# Designing a minibinder against human Hikeshi

Human Hikeshi (HIKESHI) carries Hsp70 chaperones into the nucleus during heat stress. The site considered here combines a strand bearing a phenylalanine, a short helix and neighboring loops.

Target sequence: MFGCLVAGRLVQTAAQQVAEDKFVFDLPDYESINHVVVFMLGTIPFPEGMGGSVYFSYPDSNGMPVWQLLGFVTNGKPSAIFKISGLKSGEGSQHPFGAMNIVRTPSVAQIGISVELLDSMAQQTPVGNAAVSSVDSFTQFTQKMLDNFYNFASSFAVSQAQMTPSPSEMFIPANVVLKWYENFQRRLAQNPLFW

Starting binder, 83 residues: SPIQEEFEKWMERAEYYFEWAEKYYELGDKEYALLFFEFAARLFRKAAELAKKNNDPESYKEAIEYAEEAQKYAEEIQKELEK

Modelled complex:
Amino acid sequence: MFGCLVAGRLVQTAAQQVAEDKFVFDLPDYESINHVVVFMLGTIPFPEGMGGSVYFSYPDSNGMPVWQLLGFVTNGKPSAIFKISGLKSGEGSQHPFGAMNIVRTPSVAQIGISVELLDSMAQQTPVGNAAVSSVDSFTQFTQKMLDNFYNFASSFAVSQAQMTPSPSEMFIPANVVLKWYENFQRRLAQNPLFW
Amino acid sequence: SPIQEEFEKWMERAEYYFEWAEKYYELGDKEYALLFFEFAARLFRKAAELAKKNNDPESYKEAIEYAEEAQKYAEEIQKELEK
């Protein structure tokens, strides 16, 4: 079974199963989403020689779904981060969901996962800007976030003499964390790709 | 010819996966690099089968050599991941 995560949202773990081998997650307010994490839940692997093709769907100007191959999850790559911000105006690709009667809200995007043979998965290629290195981009984002938080919080540190519990401990006023969070959110909102 | 056109499509797709596998490896995503080298190897072997049907031993040899190179990289990465 699969999970779907967007930063700042609750993890989705209840995919809509639209066929024995096909699963869908809804993404409301999809225009605000830059990245999606797709991952395998639990310890049950894909059957031997199989994996998951991950697709992104959004409504076109006529409200018709446009499906694009993002990439893959497999037993050897059980979680992946996909960039979707550049895909919202792209053309659709060949996909396994087109013959299915999928019920969807016209203004909501979807993540589709199709369990397929590895041989079949190899025959398709992800759309141009869908390839995202989770290690390089995620590591840089994580390091920048940690550095930003540490530098901001450290500038407000107070000595034990200003607190009562233990002379050797350092303390941070509680509102510093909130100030950092609000500042980081504002920067991210101004430029969702600053990281 | 239709067979030659199909051969070129499989070679192009296999090269796509080979090149991205190298990029993922350089970026440290060894799991995705492994997957893409394995995809490249599969597609190069598909191309080799078409070259054989087309009685083209030079294209057959080329495709098989690329498939073996991709498979070698995949095996090396697999060993790294098992450490």
């Amino acid at each position: 079974m699969f999970g779907c995560l967007v930063a700042g949202r609750l993890v989705q773990t209840a995919a809509q199963q639209v066929a024995e081998d096909k699963f869908v997650f809804d993404l409301p307010d999809y225009e605000s989403i830059n990245h999606v994490v797709v991952f395998m839940l639990g310890t049950i692997p894909f059957p031997e020689g199989m994996g998951g093709s991950v697709y992104f769907s959004y409504p076109d100007s006529n409200g018709m779904p446009v499906w694009q191959l993002l990439g893959f999850v497999t037993n050897g790559k059980p979680s992946a981060i996909f960039k979707i911000s550049g895909l919202k105006s792209g053309e659709g690709s060949q996909h396994p969901f087109g013959a299915m009667n999928i019920v969807r809200t016209p203004s909501v995007a979807q993540i589709g996962i199709s369990v397929e043979l590895l041989d079949s998965m190899a025959q398709q290629t992800p759309v141009g800007n869908a390839a995202v290195s989770s290690v390089d981009s995620f590591t840089q984002f994580t390091q920048k976030m940690l550095d930003n938080f540490y530098n901001f919080a450290s500038s407000f540190a107070v000595s034990q003499a200003q607190m009562t519990p233990s002379p050797s401990e350092m303390f941070i006023p509680a509102n510093v964390v909130l100030k950092w969070y609000e500042n980081f959110q504002r920067r991210l909102a101004q430029n969702p790709l600053f990281w | 010819s239709p067979i030659q056109e199909e051969f070129e499509k499989w070679m192009e797709r296999a090269e796509y996966y080979f090149e991205w596998a190298e990029k993922y490896y350089e970026l440290g995503d060894k799991e995705y690099a492994l997957l893409f080298f394995e995809f490249a190897a599969r597609l190069f072997r598909k191309a080799a089968e078409l070259a054989k049907k087309n009685n083209d031993p030079e294209s057959y040899k080329e495709a098989i050599e690329y498939a073996e190179e991709a498979q070698k990289y995949a095996e090396e990465i697999q060993k790294e991941l098992e450490k």

Residues belong to the binder unless marked as the target's. On helix 2, Y32, L35, F36 and F39 gather around target F72. On helix 1, R13, Y16 and Y17 lie along the target stretch from A122 to P126. Salt bridges join D29 to target K77 and R42 to target D119.

All complexes are computer models, and all outcomes are predictions rather than measurements. Each new design is made from, and compared with, the best so far, called the working design.

## 1. W10->L/R45->K

This pair scores level with the starting binder and is not kept. On helix 1, W10 rests against target Q123, whereas leucine makes no lasting contact. Position 45, on helix 2, has no stable target partner either way. The tryptophan contact therefore looks dispensable.

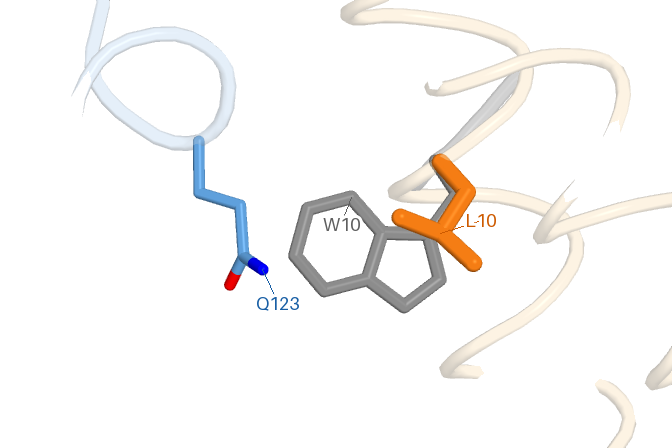
W10->L beside target Q123, with the old side chain gray, the new one orange and the target blue. Each close-up shows one of several predicted models, with close polar atoms joined by dashes; the text counts only contacts that most of the models share.

## 2. W10->M/E26->D/L27->W/F36->Y/L43->V

These mutations score above the start and give the new working design. At the end of helix 1, L27 touches target D136; tryptophan instead spreads over target A131, V132 and S133, with a backbone hydrogen bond to target S134. Y36 stays on target F72, V43 keeps target A122 but loses Q123, and M10 and D26 make no steady contact. The broad ring covering the loop is a plausible source of the gain, but no mutation is isolated.

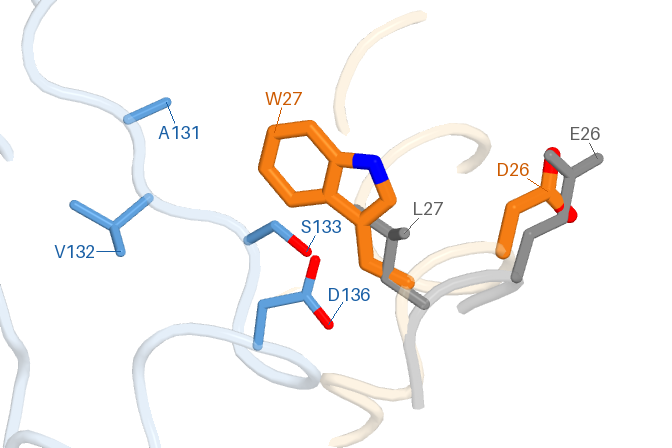
L27->W and E26->D with target A131, V132, S133 and D136.

## 3. W20->G/W27->Q

The result falls below design 2. On helix 1, W20 lies against target G128 and A131, and glycine loses both contacts. Q27 reaches target S133, S134 and Q140 but leaves A131 and V132. Reduced aromatic cover of this loop may explain the drop, and glycine may also destabilize the helix.

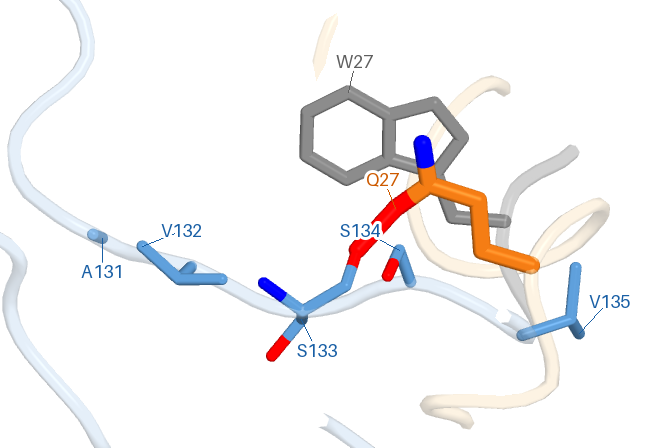
W27->Q with target residues A131 through V135.

## 4. E31->S/I64->K

This design scores far below design 2. Early in helix 2, E31 sits against target G76 and K77. Serine keeps the K77 contact and hydrogen-bonds to the G76 backbone, but removes a negative charge near that lysine. R13 and Y17 also lose their packing against target T125. Position 64, on helix 3, has no steady target contact, making serine the likelier cause.

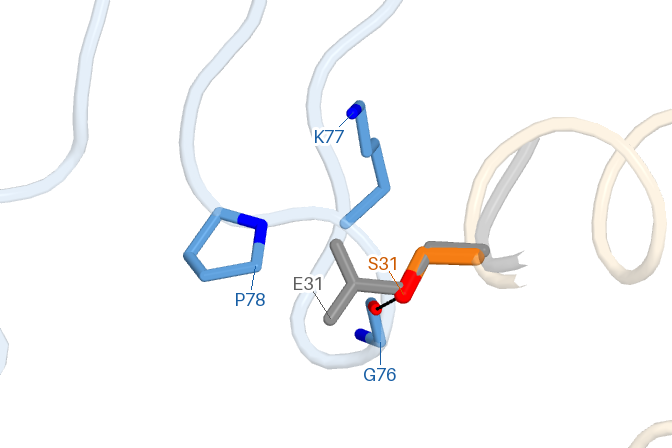
E31->S with target G76, K77 and P78.

## 5. Y16->W/K46->R

Scoring above design 2, this pair becomes the working design. W16 gives up tyrosine's hydrogen bond to the target P126 backbone and lies against target T125 and P126. On helix 2, K46 only grazes target Q123, while arginine hydrogen-bonds to it and also contacts target D119. Either the larger ring or arginine's longer reach could be responsible.

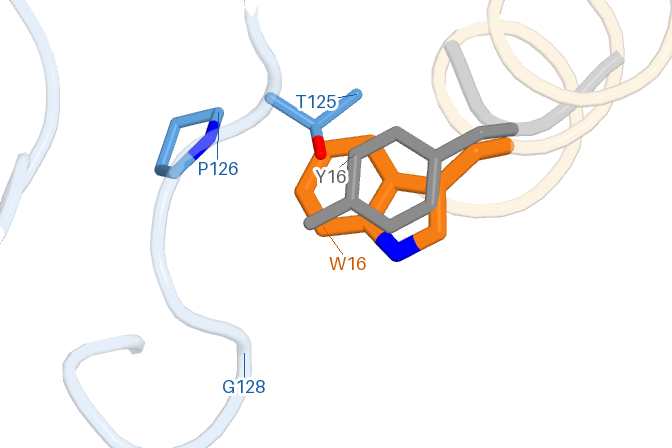
Y16->W with target T125, P126 and G128.

## 6. W16->Y/K23->R/R46->K/I64->K

This combination probably scores below design 5. Y16 regains its bond to the target P126 backbone, but K46 loses the bond to target Q123 and only brushes the surface. Positions 23, on helix 1, and 64 have no steady target contacts. Undoing design 5's mutations is the simplest explanation for the apparent decline.

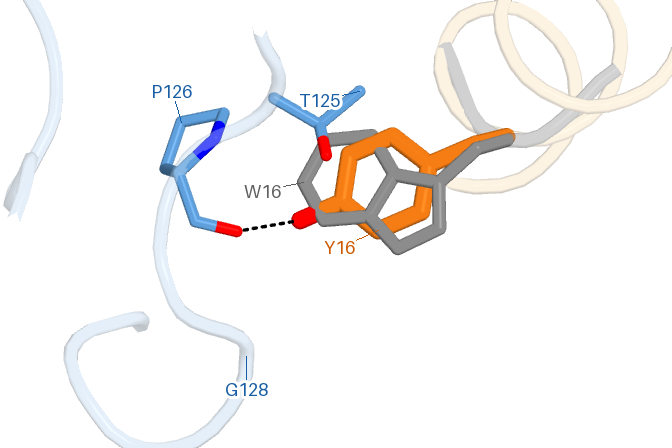
W16->Y with target T125, P126 and G128.

## 7. W16->Y/E31->S/R46->K

Here the score lands far below design 5. Y16 and S31 bond to the backbone of target P126 and G76, respectively, while K46 loses arginine's hold on target D119 and Q123. The sequence amounts to design 2 plus S31, and R13 and Y17 again come away from target T125. Together with design 4, this suggests that serine is costly in this background.

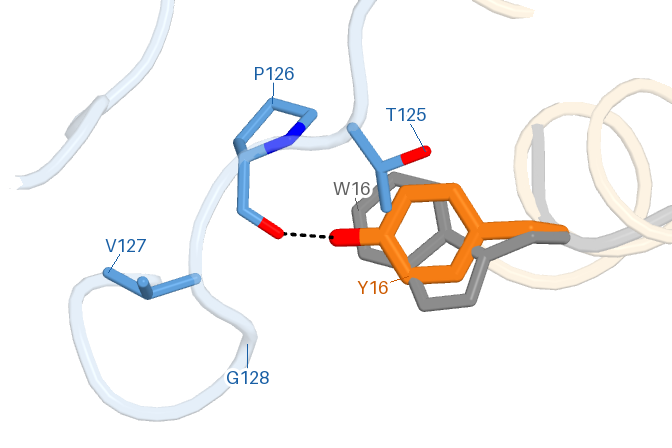
W16->Y with target residues T125 through G128.

## 8. I64->K

Alone, this mutation leaves the score about unchanged, so design 5 stays. Neither side chain engages the target, although a few contacts shift elsewhere, including a new salt bridge from R46 to target D119. This neutrality supports attributing design 4's drop to S31.

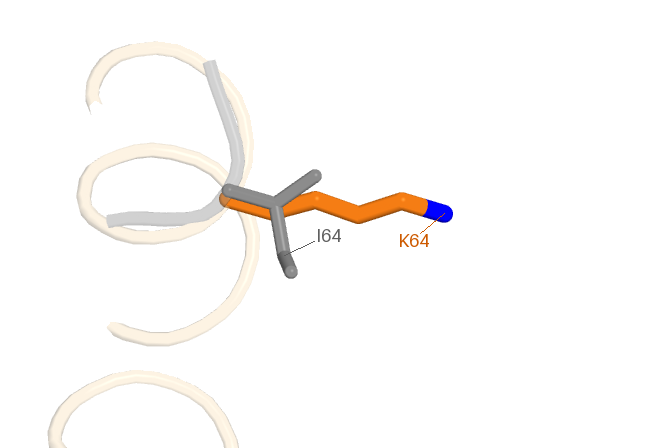
I64->K, with no target residue near enough to draw.

## 9. W16->Y/Y17->H/K23->R/R45->K/R46->K

This set ties roughly with design 5 and is not adopted. Y17 contacts target F72, A122, T125 and P126 and bonds to the target Q124 backbone. The smaller histidine packs only against T125 but bonds to the backbone of both A122 and Q124. Y16 bonds to the backbone of target P126 and G128, K46 keeps only target D119, and R23 and K45 make no stable contact. Design 5's mutations are undone at no evident cost, so H17 may compensate.

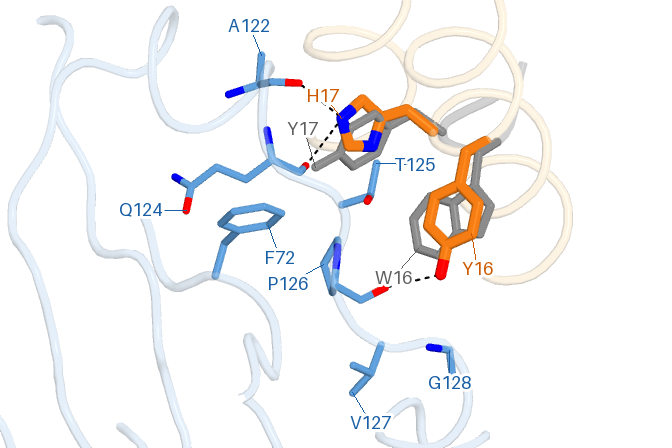
Y17->H and W16->Y with target F72, A122 and Q124 through G128.

## 10. W16->Y/Y17->H/K23->R/E31->S

The score is on a par with design 5, which remains the working design. Y16 and H17 form the same backbone bonds as in design 9, and R23 remains unengaged. S31 meets target G76 and K77 just as in designs 4 and 7, so its own contacts do not explain why the penalty disappears. Perhaps H17, which keeps its contact with target T125, steadies helix 1 where tyrosine slips.

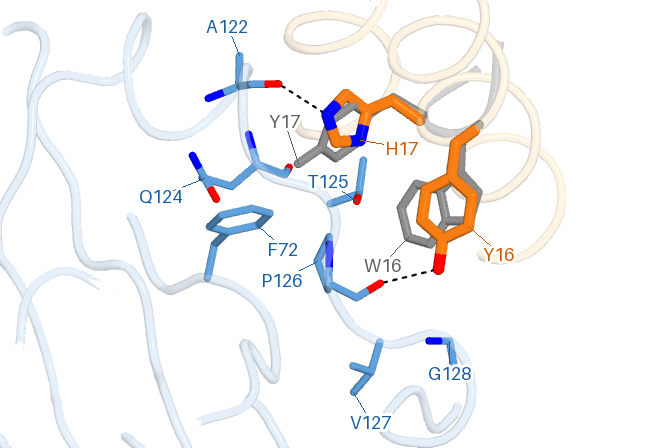
Y17->H and W16->Y beside target F72, A122 and Q124 through G128.

## 11. W16->Y/Y17->H/E31->S/R46->K/I64->K

This design scores slightly above design 5 and replaces it as the working design. H17 again bonds to the backbone of target A122 and Q124, and Y16 to that of target P126. S31 retains only target K77, K46 retains only target D119, and K64 has no target partner.

The instructive comparison is design 4, which differs only by having tyrosine at position 17 and scores far lower. In this background, histidine earns the credit, plausibly because a compact ring with two nitrogens suits the exposed target backbone.

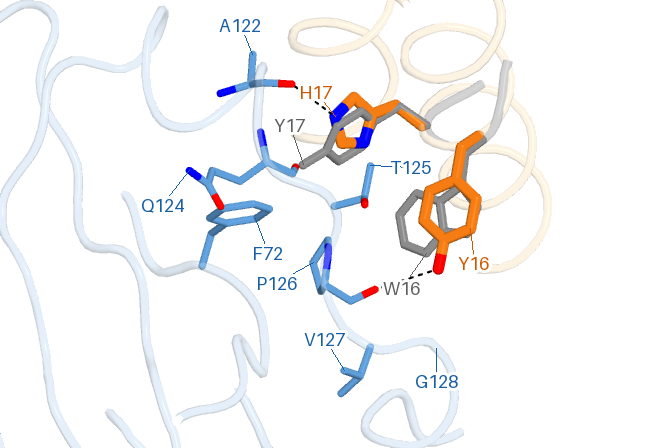
Y17->H and W16->Y shown with target F72, A122 and Q124 through G128.

## 12. K23->R/R45->K

These swaps make no appreciable difference, and design 11 stays. Both preserve positive charge at positions without steady target contacts. K46 loses its contact with target D119, apparently at little cost.

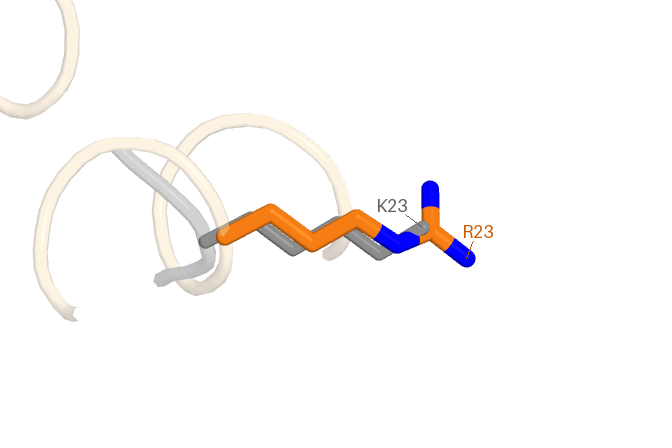
K23->R, with no target residue close enough to show.

## 13. W20->D/V43->M

The pair scores far below design 11. Aspartate loses tryptophan's packing against target G128 and A131. Methionine keeps target A122 and extends to Q123, while R13 loses contacts with that glutamine and Y16 loses its bond to target P126. Removing W20 is a likely cause, echoing design 3, though methionine may also crowd R13.

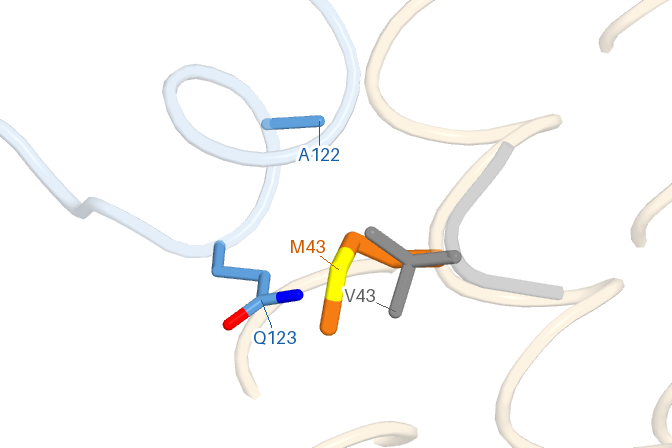
V43->M with target A122 and Q123.

## 14. W27->V/K46->N

With these mutations, the score drops far below design 11. Valine touches target S134 and V135 instead of A131 through S133, and N46 leaves target D119 and only skims Q123. Y16 and H17 also lose their bonds to the backbone of target P126 and Q124. Losing the large ring may unsettle helix 1 along the loop, but the effect of N46 cannot be separated.

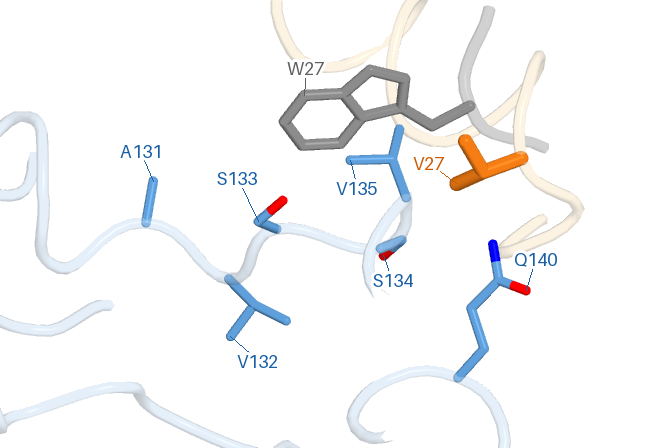
W27->V with target A131 through V135 and Q140.

## What the target wants

Design 11 is the best overall and scores far above the start in predicted binding. It carries W10->M/Y17->H/E26->D/L27->W/E31->S/F36->Y/L43->V/I64->K.

Final sequence: SPIQEEFEKMMERAEYHFEWAEKYYDWGDKSYALLYFEFAARVFRKAAELAKKNNDPESYKEAKEYAEEAQKYAEEIQKELEK

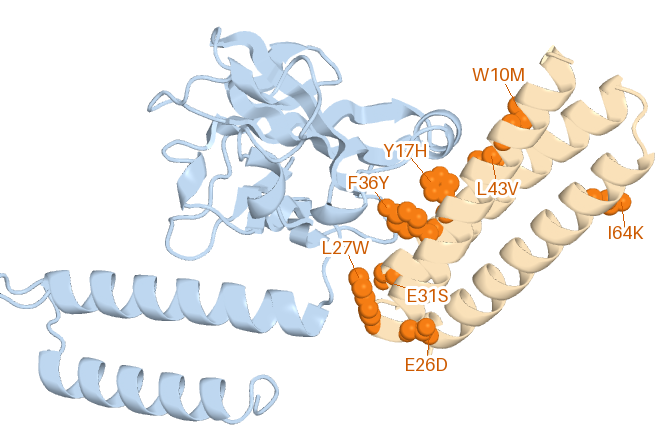
The final complex, with the target pale blue, the binder pale orange and side chains that differ from the start as orange spheres.

The favored models keep a hydrophobic cluster of Y32, L35, Y36 and F39 around target F72, flanked by salt bridges from D29 to target K77 and R42 to target D119. Apart from the aromatic swap at 36, these positions are never mutated, so their importance is inferred from contacts alone.

Along helix 1, the predictions favor hydrogen bonds to the target backbone between A122 and P126, supplied by R13, Y16 and especially H17. Tryptophan is also accommodated at 16. They favor large aromatic side chains at 20 and 27, covering the target loop from G128 to S133. Facing the target helix, the best designs have a compact valine at 43 and lysine or arginine at 46. Positions 10, 23, 45 and 64 tolerate the substitutions tried.

The predictions argue against serine at 31 while position 17 is tyrosine. They also argue against replacing W20 or W27 with small or polar residues, although each such replacement is tested alongside a second mutation.